Researcher: The target is a bacterial secretion system C-terminal sorting domain-containing protein, or possibly one domain of it: MLYLDDMQTDIVVPVNEETNKLPNKFLLSQNYPNPFNPTTTIKYTIQTPLNHPFAKRGNTRGIPISLKVYDVLGREVATLVNKKQKPGAYKVEFNASNLPSGVYLYKLKAGSFVQVKKMILLK

The starting binder is an antibody Fv: VH: QVQLQESGAGLVKPSETLSLTCGVAGGLSPFELLSWIRQPPGKGLEWIGEIDIFRDTNYNPSLKSRVTISVDTSKSQFSLKLSSVTAADTAVYYCARSGDGKSYSRPFNYWGQGTLVTVSS VL: DIQMTQSPSILSASVGDRVTITCRASQSISNNLAWYQQKPGKAPTLVIYDASTLRSGVPSRFSGTESGTEFTLTISSLQPDDFATYYCQQYYSIPLTFGQGTKLEIK

This is the structural model for those sequences.
Amino acid sequence: MLYLDDMQTDIVVPVNEETNKLPNKFLLSQNYPNPFNPTTTIKYTIQTPLNHPFAKRGNTRGIPISLKVYDVLGREVATLVNKKQKPGAYKVEFNASNLPSGVYLYKLKAGSFVQVKKMILLK
Amino acid sequence: QVQLQESGAGLVKPSETLSLTCGVAGGLSPFELLSWIRQPPGKGLEWIGEIDIFRDTNYNPSLKSRVTISVDTSKSQFSLKLSSVTAADTAVYYCARSGDGKSYSRPFNYWGQGTLVTVSS
Amino acid sequence: DIQMTQSPSILSASVGDRVTITCRASQSISNNLAWYQQKPGKAPTLVIYDASTLRSGVPSRFSGTESGTEFTLTISSLQPDDFATYYCQQYYSIPLTFGQGTKLEIK
């Protein structure tokens, strides 16, 4: 399993060592560790467009990606990702040193794909 | 038993604003999208837009300049305003809920009963 | 926008028949396809999601398939309760779009 962080031209080619395979679905993974203190890793995948095979296809571009963290009242407490990203697998670290123990929500928006997951900060 | 309930005026004059509210029994969830969908009499379904508890919205581009969707978390309600209505906006308006904690873009698994809004002089 | 085209527009059938309704997407939508049943004067109800997954509580005579951009809803042995209008809907991209509907009528 390959993981990409803010990839660009060098990663336009396949991200899977075994098969040159890009992800075939959007996915937001459960953070690990969970519960966490104060650092956790969040992984996600960005789908390869089904009718636009990966490769140097001229104007192929990333899609808008945001990964934000909220408290249980729906208030934003962090933005972890807010940029265009190409298809691939990604991870990001979240450091909650300045936040109180409790339940937090993290939301991936990847074009029209949206998913929310829960994480527990236990200091 | 109905978990979503639309309410609002059933008759709206042309050029005015259609305003509807959906009450969500059992409360609002951060894992679900709240949507408005309409159906003109005898015709198909049109997605109007969506909102989540974090107040992020998406609107159908065909309606985007006239649509506002908002949420009131204290009342477990979300609302639709559609400005500058014409006879073409006459439809049954549904509120709907999607999501199962995995993906917001899952289909609408809960619908209100619908309310007819007629645009007429 | 992704256009969803249903066929037929009207389908006449008898109790006990096997019926198939087709929905075609104007581009690839993965398995992000739902089927709804709507009876007159009622809200739509979800029958199938993810192209082939039966919603809990839906009778096993309902099934869905996908092949490329073509999706089918099949009722293996039509019952009186199944006469309704059926809609497909894609949720791959915004705006979310529905097919125009197929009215399933008693012959």

Where do they meet?

Modeller: All structures and outcomes here come from calculation, not measurement. With each chain numbered sequentially, heavy Phe54 lies against target Tyr70, Gly74, Leu105, Lys107 and Val116, mostly strand residues. Heavy Asp52 and Asp56 form salt bridges with that lysine. Heavy Pro30 and Phe31 touch target Leu105, while heavy Tyr104 covers target Val114 and Val116. The light chain reaches target Leu50 and Ser112.

Researcher: What does heavy Phe54→Trp do in CDR-H2?

Modeller: Predicted affinity decreases sharply. Phenylalanine fits among target Tyr70, Leu105 and Val116, but the tryptophan candidate cannot be placed reliably. Its double ring may be too bulky.

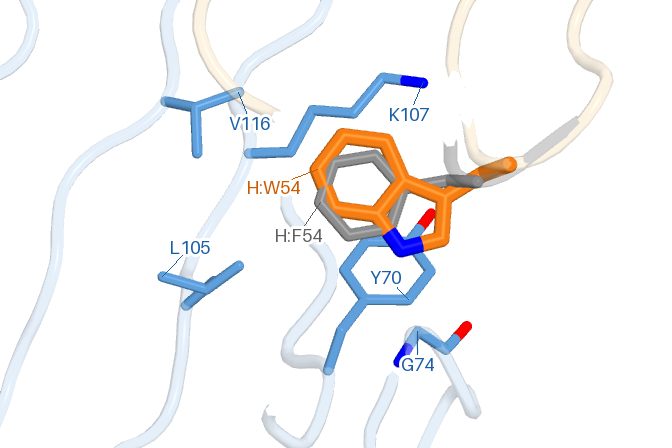
Heavy Phe54→Trp, with the old side chain gray, the new one orange, and target Tyr70, Leu105, Lys107 and Val116 blue. The close-ups each come from a single predicted structure, whose polar contacts are dashed; the description keeps to bonds found in a majority of the models.

Researcher: And heavy Ser103→Pro, in CDR-H3?

Modeller: It comes out ahead in the prediction and becomes the incumbent, the design to build on. Serine only grazes target Phe113, Val114 and Gln115, and proline makes no lasting contact. The binder shifts: heavy Lys102 and Tyr104 lose their backbone hydrogen bonds, while heavy framework Thr73 gains a bond to the backbone of target Leu73. Proline may stiffen the loop in a useful shape.

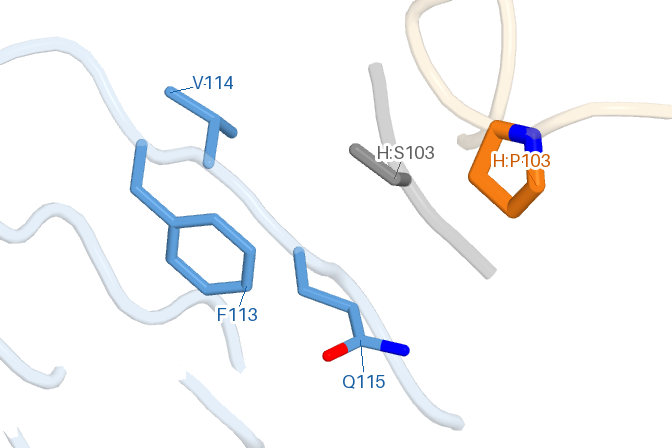
Heavy Ser103→Pro beside target Phe113, Val114 and Gln115.

Researcher: What about heavy Ser98→Gly in the same loop?

Modeller: Predicted affinity is essentially unchanged, so the incumbent stays. The binder moves, but neither residue holds a contact with the target.

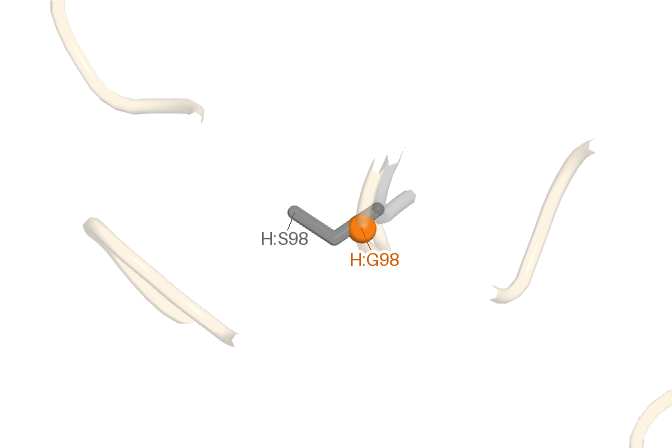
Heavy Ser98→Gly, with no target residue close enough to draw.

Researcher: How does light Gln27→Tyr fare in CDR-L1?

Modeller: It is a poorer predicted binder and is dropped. Tyrosine reaches target Asn51, where glutamine has no regular partner, but the binder shifts and heavy Thr73 loses its hydrogen bond to target Leu73. That loss may outweigh the new contact.

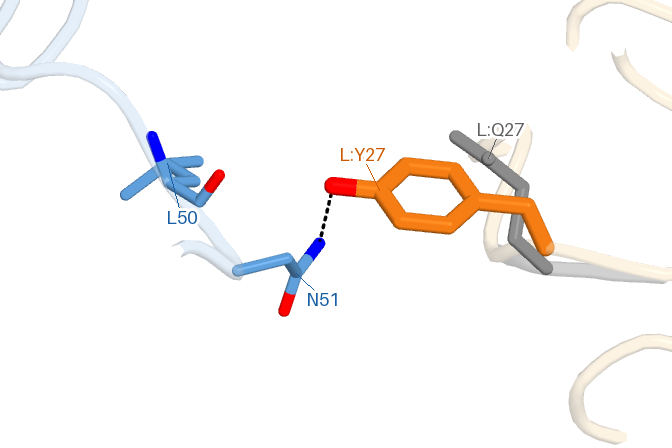
Light Gln27→Tyr near target Leu50 and Asn51, with the old binder overlaid on the new pose.

Researcher: Heavy Arg55→Gly, in CDR-H2?

Modeller: The calculation strongly disfavors it. The incumbent's arginine hydrogen-bonds to the backbone of target Leu73 and Gly74, and with glycine no dependable arrangement emerges. Losing the side chain probably releases that target loop, and glycine may also loosen CDR-H2.

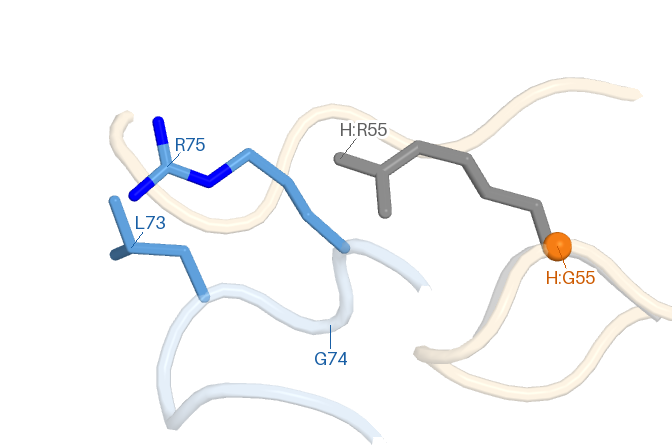
Heavy Arg55→Gly beside target Leu73, Gly74 and Arg75.

Researcher: What happens with heavy Tyr104→Arg in CDR-H3?

Modeller: It comes out about level in the prediction, and tyrosine stays. The ring rests on target Val114 and Val116, whereas arginine finds no consistent partner. That packing appears dispensable, though the contacts do not show why.

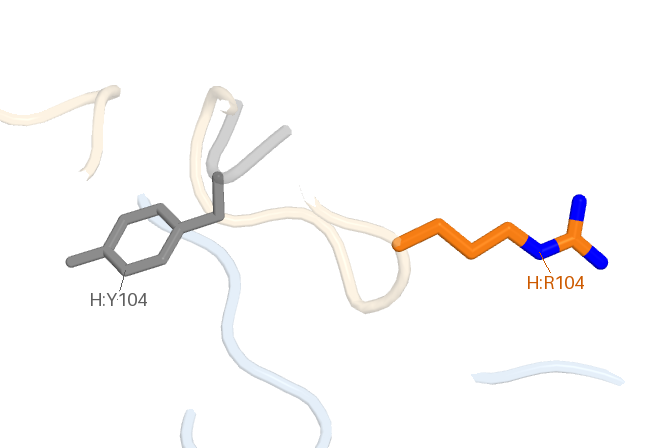
Heavy Tyr104→Arg, with the old binder overlaid on the new pose and no target residue near enough to draw.

Researcher: And heavy Pro30→Asp, in CDR-H1?

Modeller: This mutation is predicted to diminish binding greatly. Proline sits against target Leu105, while the aspartate candidate has no trustworthy placement. A charge probably suits that nonpolar surface poorly, and the loop may miss proline's rigidity.

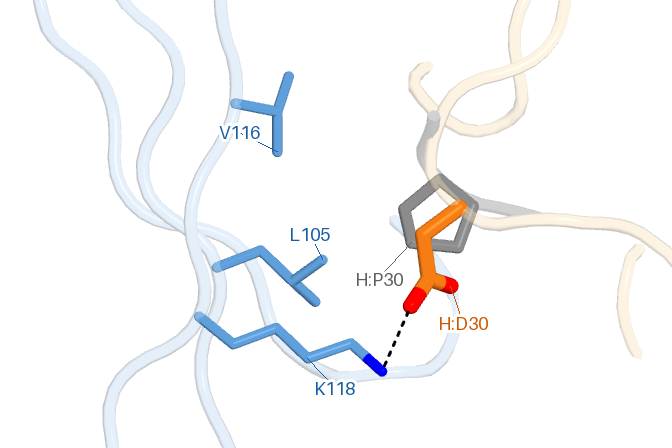
Heavy Pro30→Asp with target Leu105, Val116 and Lys118.

Researcher: What about heavy Phe54→Tyr?

Modeller: Predicted affinity increases, making this the incumbent, with heavy Pro103 retained. Tyrosine touches the same target residues as phenylalanine. Nearby, heavy Phe31 regains contact with target Leu105, and heavy Ile53 now meets target Gly74. The hydroxyl has no evident hydrogen-bond partner, so it may help by adjusting how the ring and its neighbours sit.

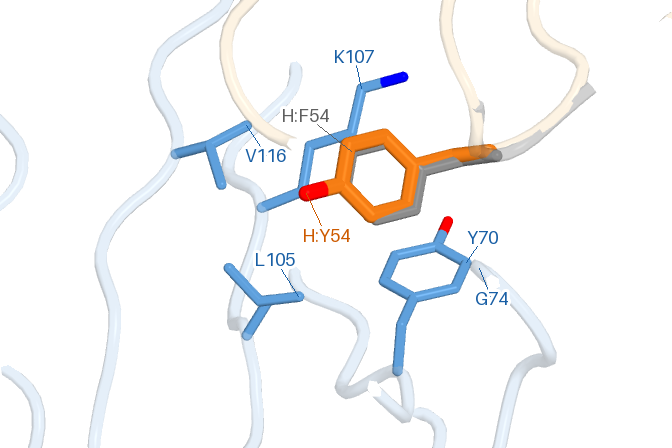
Heavy Phe54→Tyr among target Tyr70, Gly74, Leu105, Lys107 and Val116.

Researcher: And heavy Tyr54→Val?

Modeller: That candidate comes out far behind in the prediction, with its position on the target uncertain. Valine is hydrophobic, but probably too short to span the surface from target Tyr70 to Val116 as the ring does.

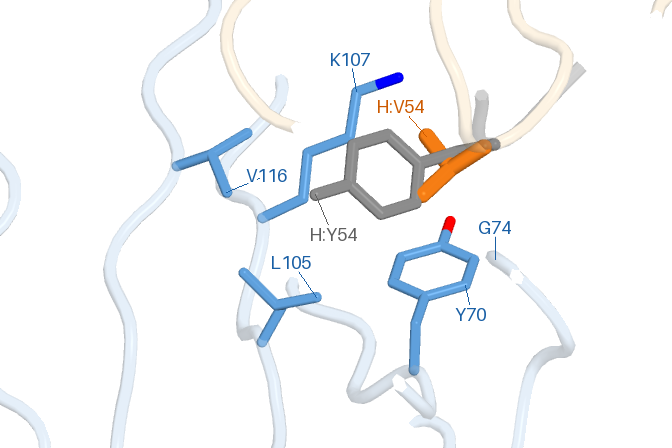
Heavy Tyr54→Val, overlaid on the earlier design's pose, with target Tyr70, Leu105, Lys107 and Val116.

Researcher: How does heavy Arg55→Ser compare?

Modeller: It is a much poorer predicted binder. In this incumbent, arginine bonds to the backbone of target Gly74, and the serine candidate yields no convincing complex. Serine can donate a hydrogen bond, so this result and glycine's suggest that arginine's reach or charge matters.

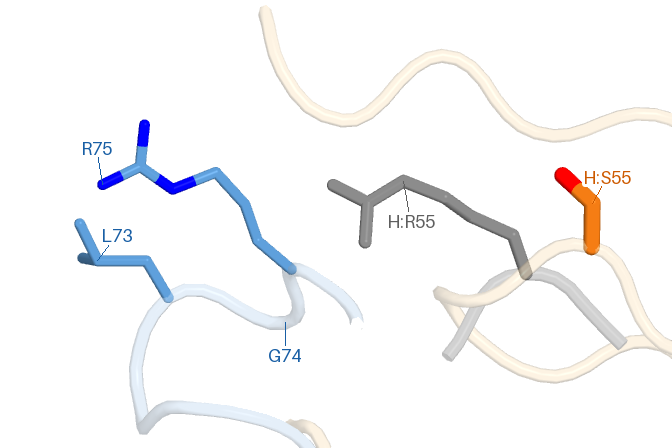
Heavy Arg55→Ser beside target Leu73, Gly74 and Arg75.

Researcher: What does heavy Pro30→Ile do?

Modeller: Predicted affinity decreases steeply. Isoleucine could in principle replace proline against target Leu105, yet the binder can no longer be placed with confidence. Since charged and nonpolar replacements both suffer, proline's compact shape or backbone constraint is the likelier requirement.

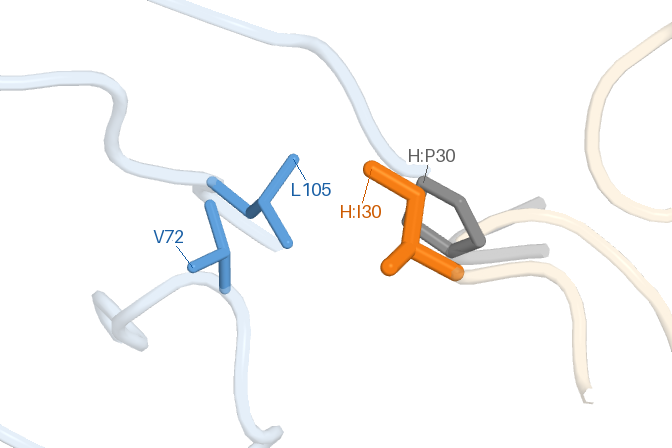
Heavy Pro30→Ile near target Val72 and Leu105.

Researcher: And heavy Pro107→Asp, in CDR-H3?

Modeller: It is predicted to boost binding and joins heavy Pro103 and Tyr54 in the incumbent. Neither the old residue nor the new one steadily touches the target, so contacts do not explain the gain. Altered loop shape or longer-range attraction to the site's lysines is possible.

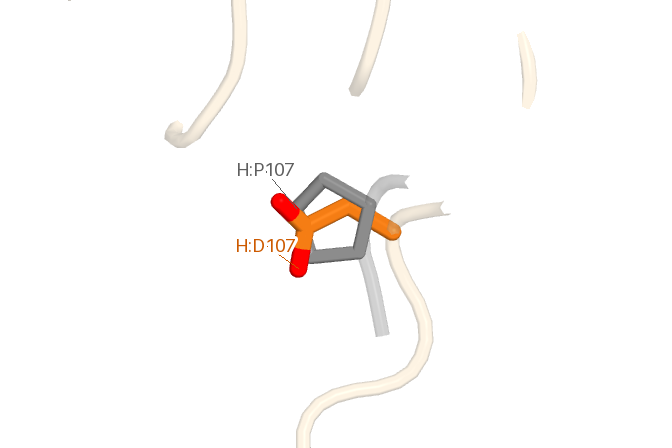
Heavy Pro107→Asp, with no target residue within drawing distance.

Researcher: On that background, what about heavy Tyr54→Phe?

Modeller: The reversal is disfavored by the calculation, so tyrosine stays. The ring keeps its partners, but heavy Phe31 loses target Leu105 and heavy Ile53 loses target Gly74. This mirrors the forward mutation and supports an indirect role for the hydroxyl.

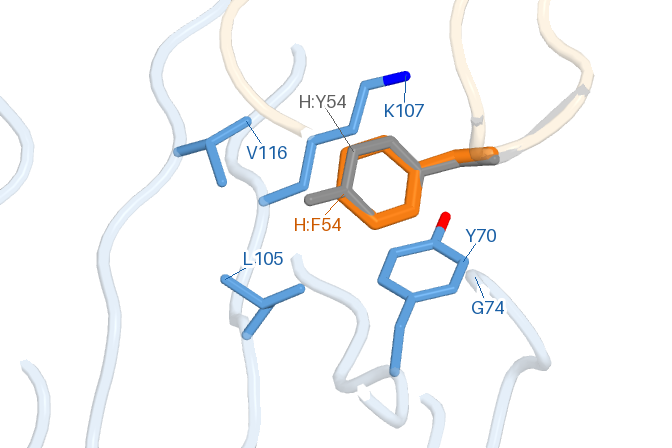
Heavy Tyr54→Phe among target Tyr70, Gly74, Leu105, Lys107 and Val116.

Researcher: Heavy Tyr54→Gly?

Modeller: It falls far behind in the prediction and gives no well-defined complex. Glycine removes the whole ring that lies on target Tyr70, Leu105 and Val116, presumably leaving a gap at the centre of the interface.

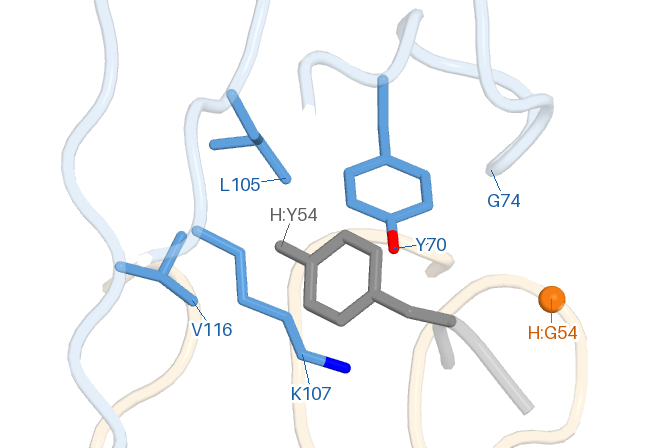
Heavy Tyr54→Gly with target Tyr70, Gly74, Leu105, Lys107 and Val116.

Researcher: How does heavy Asp52→Glu fare in CDR-H2?

Modeller: Predicted affinity decreases greatly, and the incumbent stands. Aspartate forms a salt bridge with target Lys107, while the glutamate candidate's placement is unreliable. The charge is the same, so the extra methylene probably misplaces the carboxylate or crowds the loop.

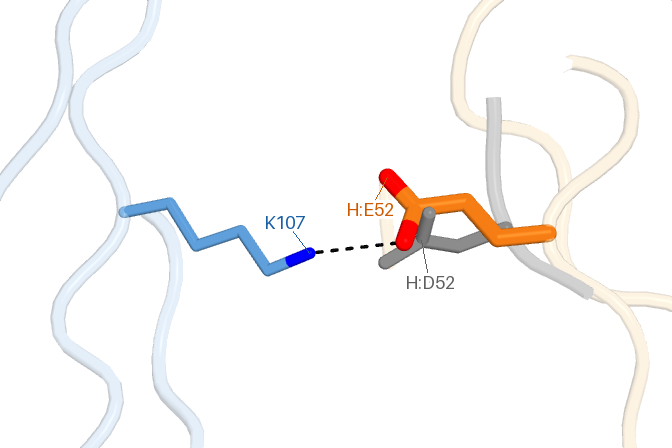
Heavy Asp52→Glu beside target Lys107.

Researcher: Which design is best overall?

Modeller: Heavy Phe54→Tyr/Ser103→Pro/Pro107→Asp is a far better predicted binder than the start, with a confidently modelled interface: VH: QVQLQESGAGLVKPSETLSLTCGVAGGLSPFELLSWIRQPPGKGLEWIGEIDIYRDTNYNPSLKSRVTISVDTSKSQFSLKLSSVTAADTAVYYCARSGDGKPYSRDFNYWGQGTLVTVSS VL: DIQMTQSPSILSASVGDRVTITCRASQSISNNLAWYQQKPGKAPTLVIYDASTLRSGVPSRFSGTESGTEFTLTISSLQPDDFATYYCQQYYSIPLTFGQGTKLEIK

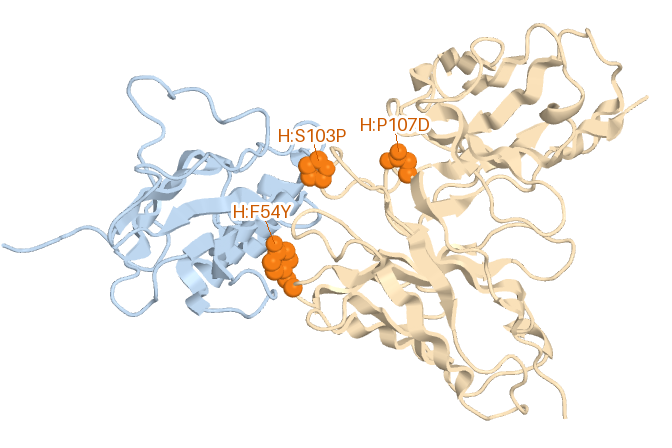
The whole final complex, with the target pale blue, the binder pale orange and side chains that differ from the start as orange spheres.

Researcher: So what does this target want from a binder?

Modeller: The predictions favor a heavy-chain interface centred on CDR-H2. Heavy position 54 needs a single aromatic ring, preferably tyrosine, against target Tyr70, Gly74, Leu105, Lys107 and Val116. Heavy Asp52 and Asp56 pair with that lysine, though only Asp52 is probed by mutation. Heavy Arg55 and Thr73 hold the target backbone at Gly74 and Leu73 respectively, while heavy Pro30 and Phe31 cover target Leu105.

In CDR-H3, the calculation favors heavy Pro103 and Asp107 despite their lack of steady contacts, and tolerates arginine at heavy 104. It argues against enlarging or removing the ring at heavy 54, shortening heavy Arg55, lengthening heavy Asp52 or replacing heavy Pro30. An added peripheral contact, like that of light Tyr27, is also disfavored when it comes with a lost hydrogen bond at the main site.